# Substitutions in a nanobody modelled against HPr

The target is the phosphocarrier protein HPr from Planctomycetota.

Target sequence: MPDDLEQAQREVVITNRQGLHARPVMKFVDLAMQYPCEVSVINGQQRADGKSPMEMMLLVGVPGTRLTLHARGERAAAALEALAQLIDSKFGED

Starting nanobody, numbered sequentially along the chain: QVQLQESGGGLVQAGGSLRLTCALSERTFNVAAMGWFRQPPGKEREFVASLIVRTGVTHYTDSVKGRFTISRDNAENTLYLQMNSLKTEDTAVYYCAALVYDYDQGGDFSLYWGQGTQVTVSS

Modelled complex:
Amino acid sequence: MPDDLEQAQREVVITNRQGLHARPVMKFVDLAMQYPCEVSVINGQQRADGKSPMEMMLLVGVPGTRLTLHARGERAAAALEALAQLIDSKFGED
Amino acid sequence: QVQLQESGGGLVQAGGSLRLTCALSERTFNVAAMGWFRQPPGKEREFVASLIVRTGVTHYTDSVKGRFTISRDNAENTLYLQMNSLKTEDTAVYYCAALVYDYDQGGDFSLYWGQGTQVTVSS
Repeated sequence: MPDDLEQAQREVVITNRQGLHARPVMKFVDLAMQYPCEVSVINGQQRADGKSPMEMMLLVGVPGTRLTLHARGERAAAALEALAQLIDSKFGED
Repeated sequence: QVQLQESGGGLVQAGGSLRLTCALSERTFNVAAMGWFRQPPGKEREFVASLIVRTGVTHYTDSVKGRFTISRDNAENTLYLQMNSLKTEDTAVYYCAALVYDYDQGGDFSLYWGQGTQVTVSS
């Protein structure tokens, strides 16, 4: 449990036309899995482990949805920068 | 067609155990992940546990960690949930779910659900 004190938080907006459907979810999860930190995705009252495709599939993520990304642990800030860039690039769609 | 069938539910006293089984209709489907969700009485469906097929990595909601174990039989494409030390708050309809590759145009994974199996834990 190295660096339990490193945390990062980032606000992002879903802007790809089809929203957070299965393909974006799998891309997000695959990227998040490359980092050792915990990753959470929050939409209001909904919270999902960013490394769990089943939890991520239950998030409501239509275009325009604001999400909070939270990471804790080693390389937390780097993880969120990478994930935010994926989202900002519309998951490579559109 | 992708179909999921749960079994193994029932009535059990608190502290007891149950093992849920979920069978996919065919072994040849390309499955990315499988998992269990539950819907307690009068509440929305909530995540319980999942397994990523390629890596074997598992995830659990906090309230079941150390008590529930998710596992999969690759040869039979069958998912299990071993539930130990059951509590009354575990009472719910349990649903199996799978992310299965859809070979329609464009190709994507779709989320498929079983019909559910009732688990009732009495005090």

All structures and changes in binding are computed, and none is confirmed by measurement.

## CDR3 and CDR1 at the target's methionines

The first candidate carries L99I, F109Y and S110Y in CDR3. Binder L99 lies against target M54 and M57, F109 meets target A22, and S110 has no steady contact. Predicted association is favored over the starting design, and this candidate becomes the template. I99 now also reaches target M26, Y109 covers target A22, R23 and M26, and Y110 grazes A22. Binder A32 and A97 gain contacts, while W113 leaves target L58 and D108 loses a hydrogen bond to the target R23 backbone. Broader burial of M26 may help, but no substitution is isolated.

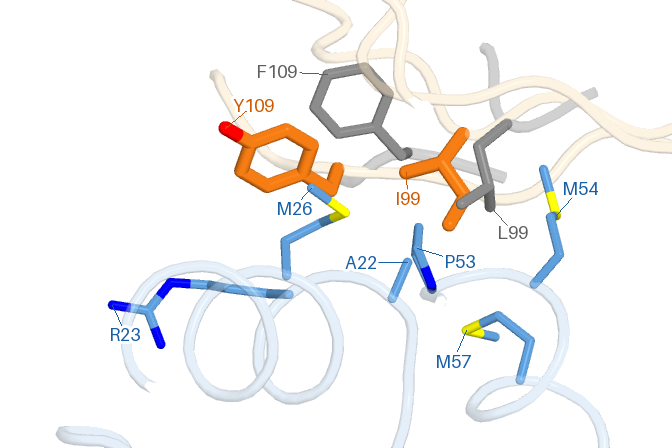
L99I and F109Y near target A22, R23, M26, M54 and M57, with old side chains gray, new ones orange and target residues blue. Dashes in these pictures mark polar contacts in a single prediction; the text counts only contacts that most of the models share.

A33V alters a CDR1 alanine that rests on target P53. It is predicted to stabilize the complex and joins the template. V33 touches target M26, P53 and M54, although binder A32 leaves M26 and binder S50 loses its hydrogen bond to target S52. The added methyl groups probably fill a nonpolar gap.

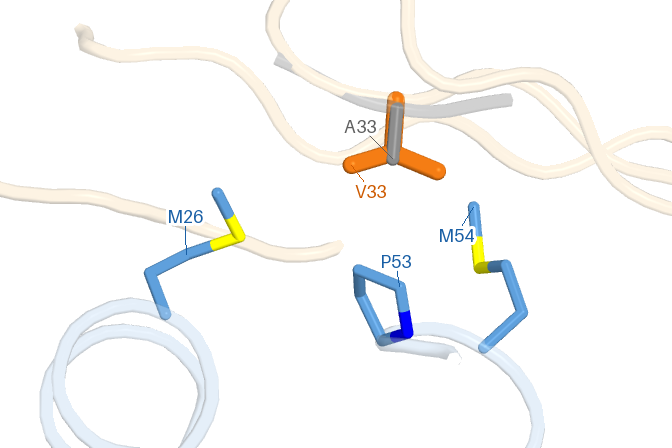
A33V beside target M26, P53 and M54.

## The polar rim and the surroundings of target M54

H59S and Y110F come together. Binder H59, in CDR2, hydrogen-bonds to the target K51 backbone and contacts target S52, while Y110 grazes target A22. The model estimates diminished binding, so the template stands. S59 only brushes target S52 and E55, and F110 remains marginal. Serine is probably too short to keep the hydrogen bond.

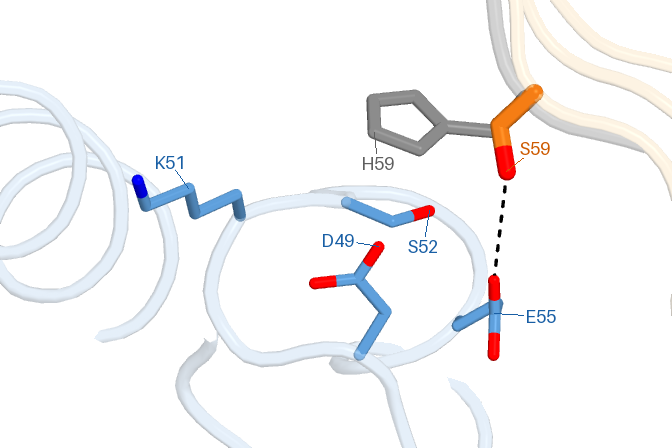
H59S beside target D49, K51, S52 and E55.

I99Y and Y109N replace the CDR3 residues covering target A22, R23, M26, M54 and M57. Modelled with HPr, this variant is seemingly a far weaker binder than the template. It has no reliable pose. Crowding at 99 and lost aromatic surface at 109 are both plausible causes.

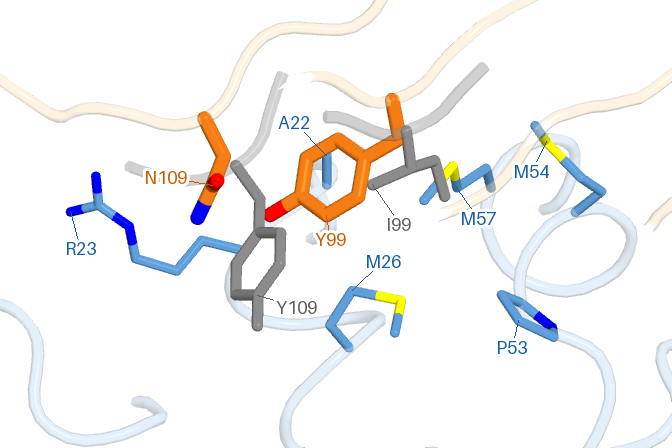
I99Y and Y109N among target A22, R23, M26, M54 and M57.

G35H adds a side chain in CDR1, where glycine only skims target M54. The main finding is a greatly weakened predicted interaction. The binder cannot be placed with confidence, and there may be no room for a ring here.

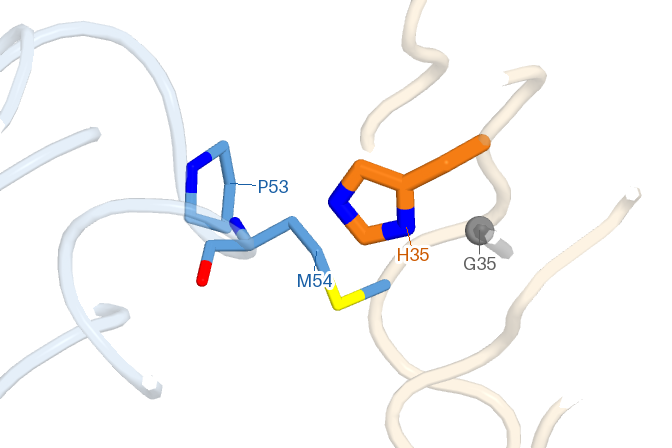
G35H near target P53 and M54.

M34Y in CDR1 and Y110L in CDR3 change residues that hardly reach target M54 and A22, respectively. Predicted association is on par with the template, and neither is retained. Both new side chains stay peripheral, which probably explains the tolerance.

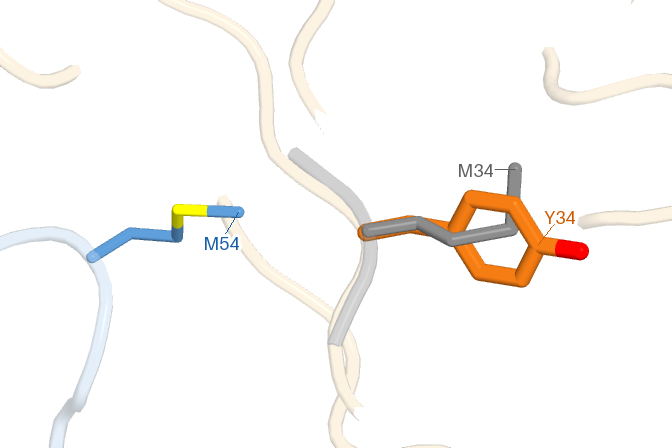
M34Y with target M54.

D108E lengthens a CDR3 acid that lies against target R23 and forms a salt bridge with it. The substitution destabilizes the modelled complex. E108 keeps both interactions, so the contacts do not explain the loss.

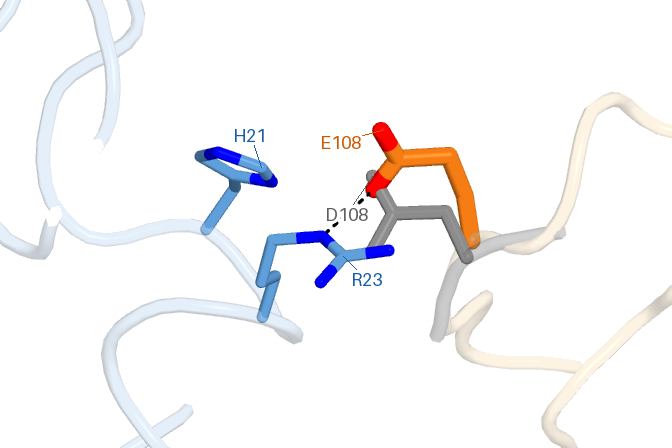
D108E beside target H21 and R23.

## Contacts across the three loops

H59L and I99N alter the binder's link to target K51 and S52 and its contact with target M26, M54 and M57. The model estimates sharply diminished binding and gives no dependable pose. Leucine's side chain cannot hydrogen-bond, and asparagine is costly to bury among methionines, so either could contribute.

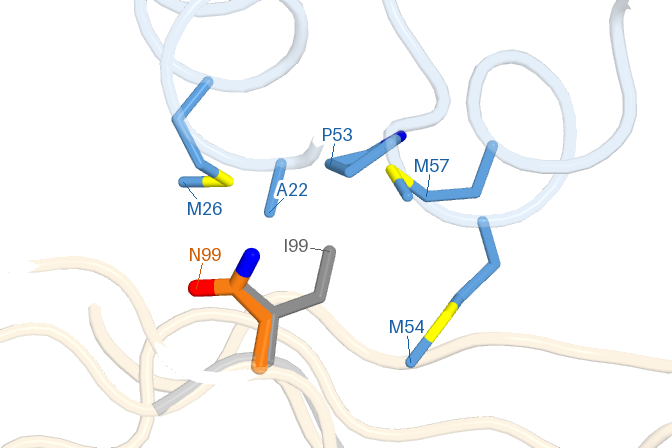
I99N, laid onto the template's pose, among target M26, M54 and M57.

S50I and Y109I change a CDR2 serine touching target M54 and the tyrosine spanning target A22, R23 and M26. The modelled variant appears to bind far more weakly. Its placement is uncertain, but isoleucine may be too bulky at 50 or a poor replacement for the flat ring at 109.

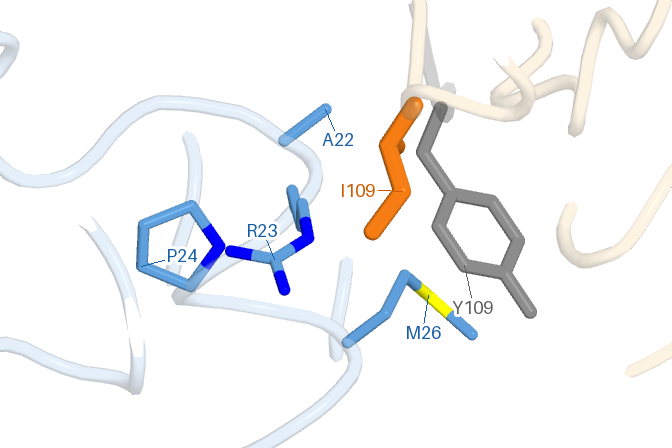
Y109I, laid onto the template's pose, near target A22, R23, P24 and M26.

G35I, H59L and L111I affect the glycine near target M54, the histidine bonded to target K51, and a CDR3 leucine against target M54 and M57. Together they greatly weaken the predicted interaction. No trustworthy pose emerges. Crowding at 35 would agree with G35H, though the other substitutions may share the cost.

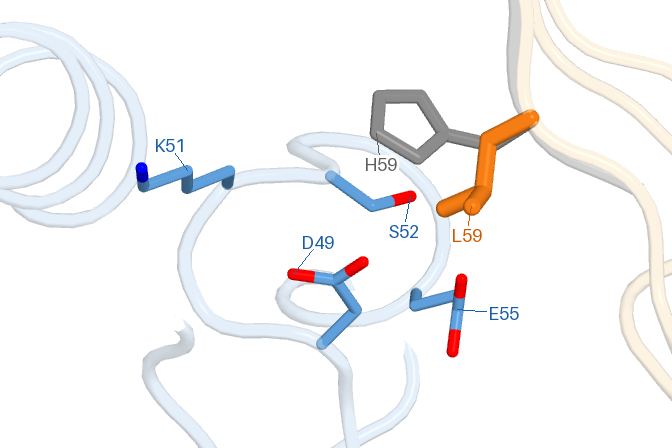
H59L, laid onto the template's pose, near target D49, K51, S52 and E55.

V33P and I52Y replace the valine on target M26, P53 and M54 and a CDR2 isoleucine on target P53. Predicted association is strongly disfavored relative to the template. Yet P33 keeps the valine's partners, Y52 adds target M26 and a hydrogen bond to target D30, and binder H59 gains one to target D49. These contacts do not explain the result; proline might strain the binder's backbone.

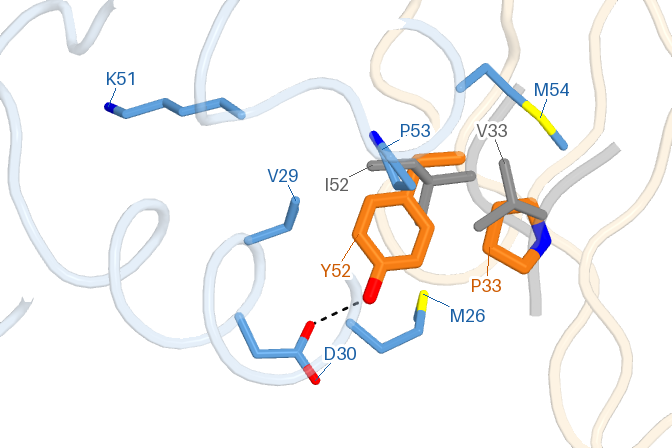
V33P and I52Y near target M26, D30, P53 and M54.

I99A, Y110K and L111T change two CDR3 residues that share target M54 and M57, along with the tyrosine near target A22. The combination severely destabilizes the computed complex, leaving its geometry unresolved. Smaller side chains at 99 and 111 would probably leave the methionines poorly covered.

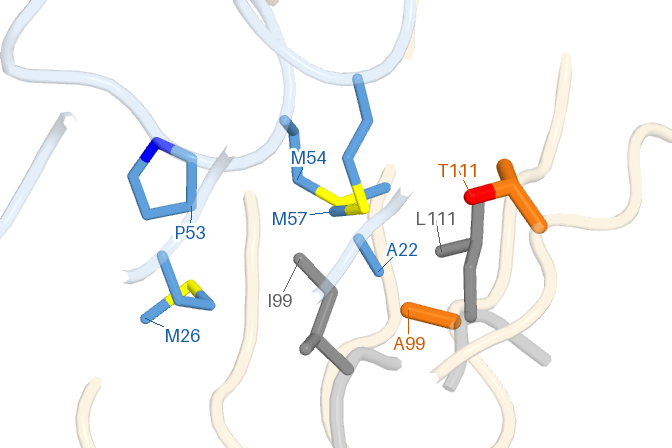
I99A and L111T among target A22, M26, M54 and M57.

V33M, A98S and D108Q alter the valine on target M26, P53 and M54, a CDR3 alanine that skims M54, and the acid paired with target R23. The model estimates greatly diminished binding, with no credible pose. Methionine may overfill the space at 33, and glutamine lacks the charge for a salt bridge, but the effects cannot be separated.

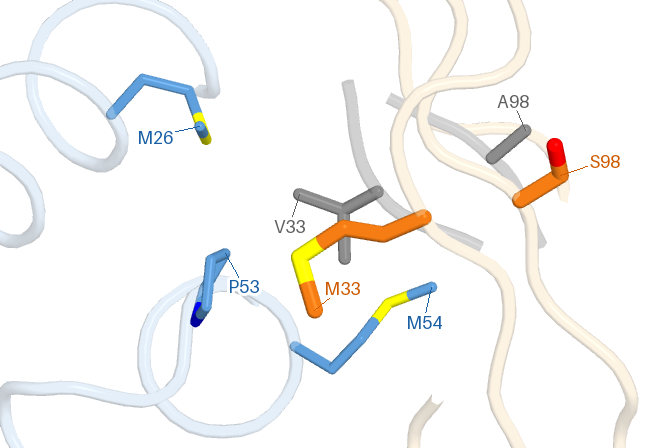
V33M and A98S near target M26, P53 and M54.

## CDR3 over target M54 and M57

F29Y changes a CDR1 residue without steady target contact, and L111F changes the leucine on target M54 and M57. Modelled in complex, this variant is seemingly a stronger binder, and it becomes the template. Y29 still makes no steady contact, while F111 meets the same methionines. An aromatic ring may fit their sulfur-containing side chains better, although a contribution from F29Y cannot be excluded.

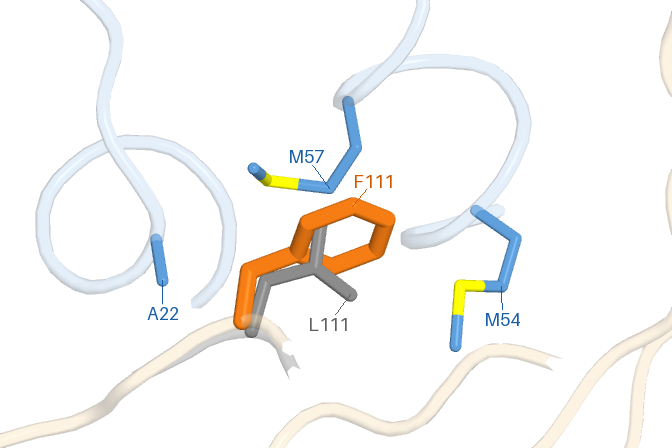
L111F beside target A22, M54 and M57.

V33A and F111M replace the valine on target M26, P53 and M54 and the ring on target M54 and M57. Their net effect is a weaker predicted interaction. A33 reaches only P53, binder A32 regains M26, and M111 keeps the ring's partners. The loss agrees with the earlier benefit of valine, leaving the role of M111 open.

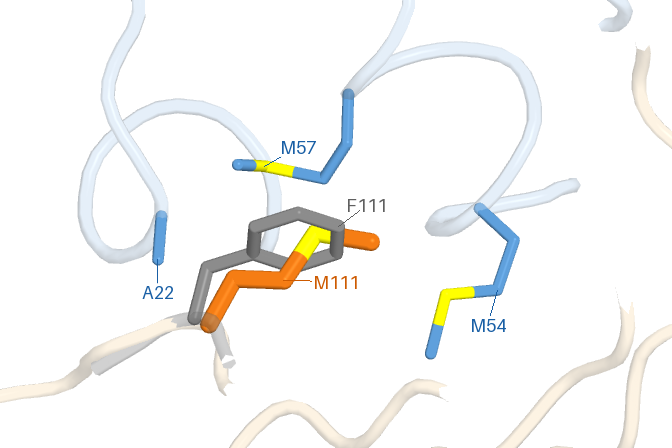
F111M beside target A22, M54 and M57.

I99Y alone replaces the isoleucine among target M26, M54 and M57. Predicted association is strongly disfavored relative to the template. Y99 adds target A22, V25 and P53, including a hydrogen bond to the P53 backbone. However, binder I52 leaves P53, and binder H59 loses target K51 and S52. The larger ring probably displaces CDR2, outweighing its local gains.

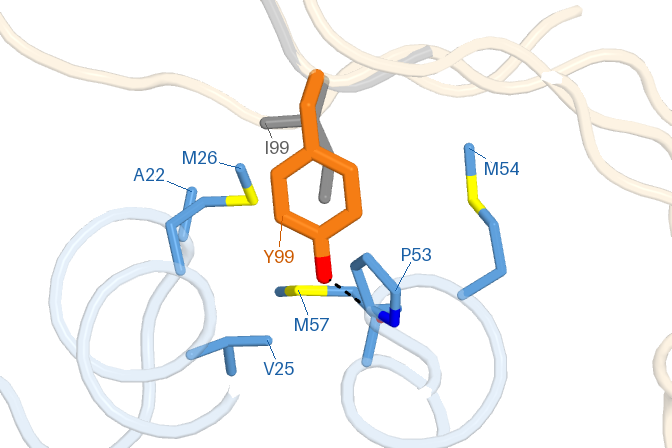
I99Y among target A22, V25, M26, P53, M54 and M57.

I99W puts a still larger ring at the same position among the methionines. It is predicted to destabilize the complex severely. No reliable arrangement is found, consistent with a size limit at this site.

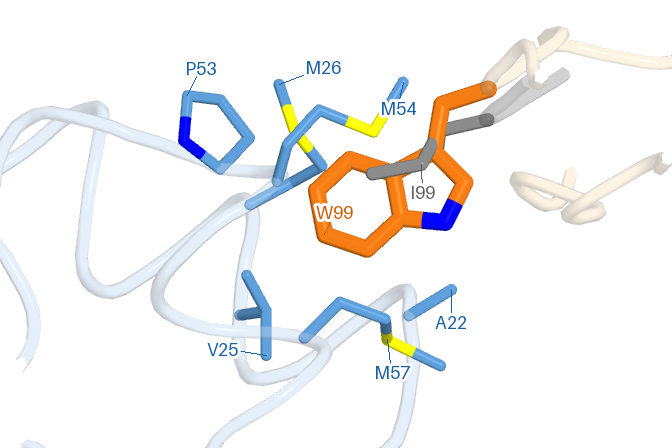
I99W among target A22, V25, M26, P53, M54 and M57.

F111D exchanges the ring on target M54 and M57 for an acid. The model estimates much diminished binding. D111 touches target A22 and M57 but loses M54. Binder H59 also loses its bond to target K51, although binder D108 gains a salt bridge to target R23. Placing a charge against this nonpolar patch is probably costly.

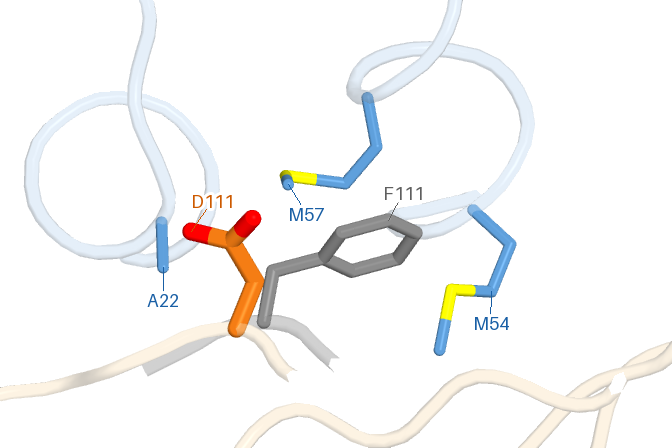
F111D beside target A22, M54 and M57.

S50A, I99T and Y109R change the serine on target M54, the isoleucine among the methionines, and the tyrosine on target A22, R23 and M26. The modelled variant appears to be a far weaker binder and lacks a convincing pose. Threonine offers less nonpolar surface, and arginine may be repelled by target R23, but neither effect is isolated.

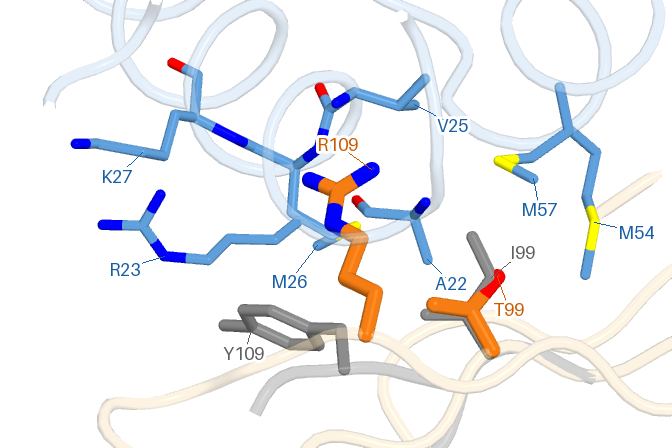
Y109R and I99T, laid onto the template's pose, near target R23, M26, K27, M54 and M57.

## The whole interface

The best design is the template carrying F29Y, A33V, L99I, F109Y, S110Y and L111F. It is predicted to bind far better than the starting nanobody, and its interface is modelled with confidence.

Final sequence: QVQLQESGGGLVQAGGSLRLTCALSERTYNVAVMGWFRQPPGKEREFVASLIVRTGVTHYTDSVKGRFTISRDNAENTLYLQMNSLKTEDTAVYYCAAIVYDYDQGGDYYFYWGQGTQVTVSS

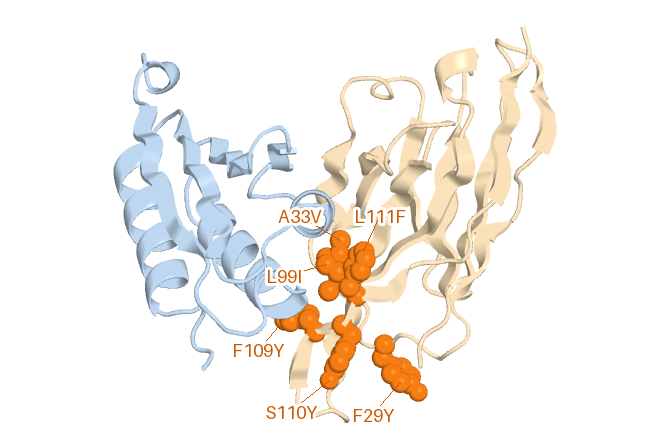
The final complex, with the target pale blue, the binder pale orange and side chains that differ from the start as orange spheres.

The predictions favor close nonpolar coverage of the helical surface formed by target M26, P53, M54 and M57. In the binder, this means compact, branched side chains at V33 and I99, an aromatic F111 over the methionines, and Y109 spanning target A22, R23 and M26. Of these, only valine's gain over the starting residue is shown by a single substitution. Binder F37, F47, S50, I52 and A97 complete the packing, and H59 supplies a hydrogen bond to the target K51 backbone. Aspartate is preferred to glutamate at binder position 108, although it is not among the final design's steady contacts. Peripheral positions 34 and 110 appear more tolerant.

The predictions disfavor large rings at binder position 99, an acid at 111 and bulk in place of G35. Small or polar residues at 99 and replacements of H59 or Y109 also fare poorly, though they appear only alongside other substitutions. Additional contacts do not guarantee better predicted binding: the favored side chains fit the methionine patch while leaving the neighboring loops in place.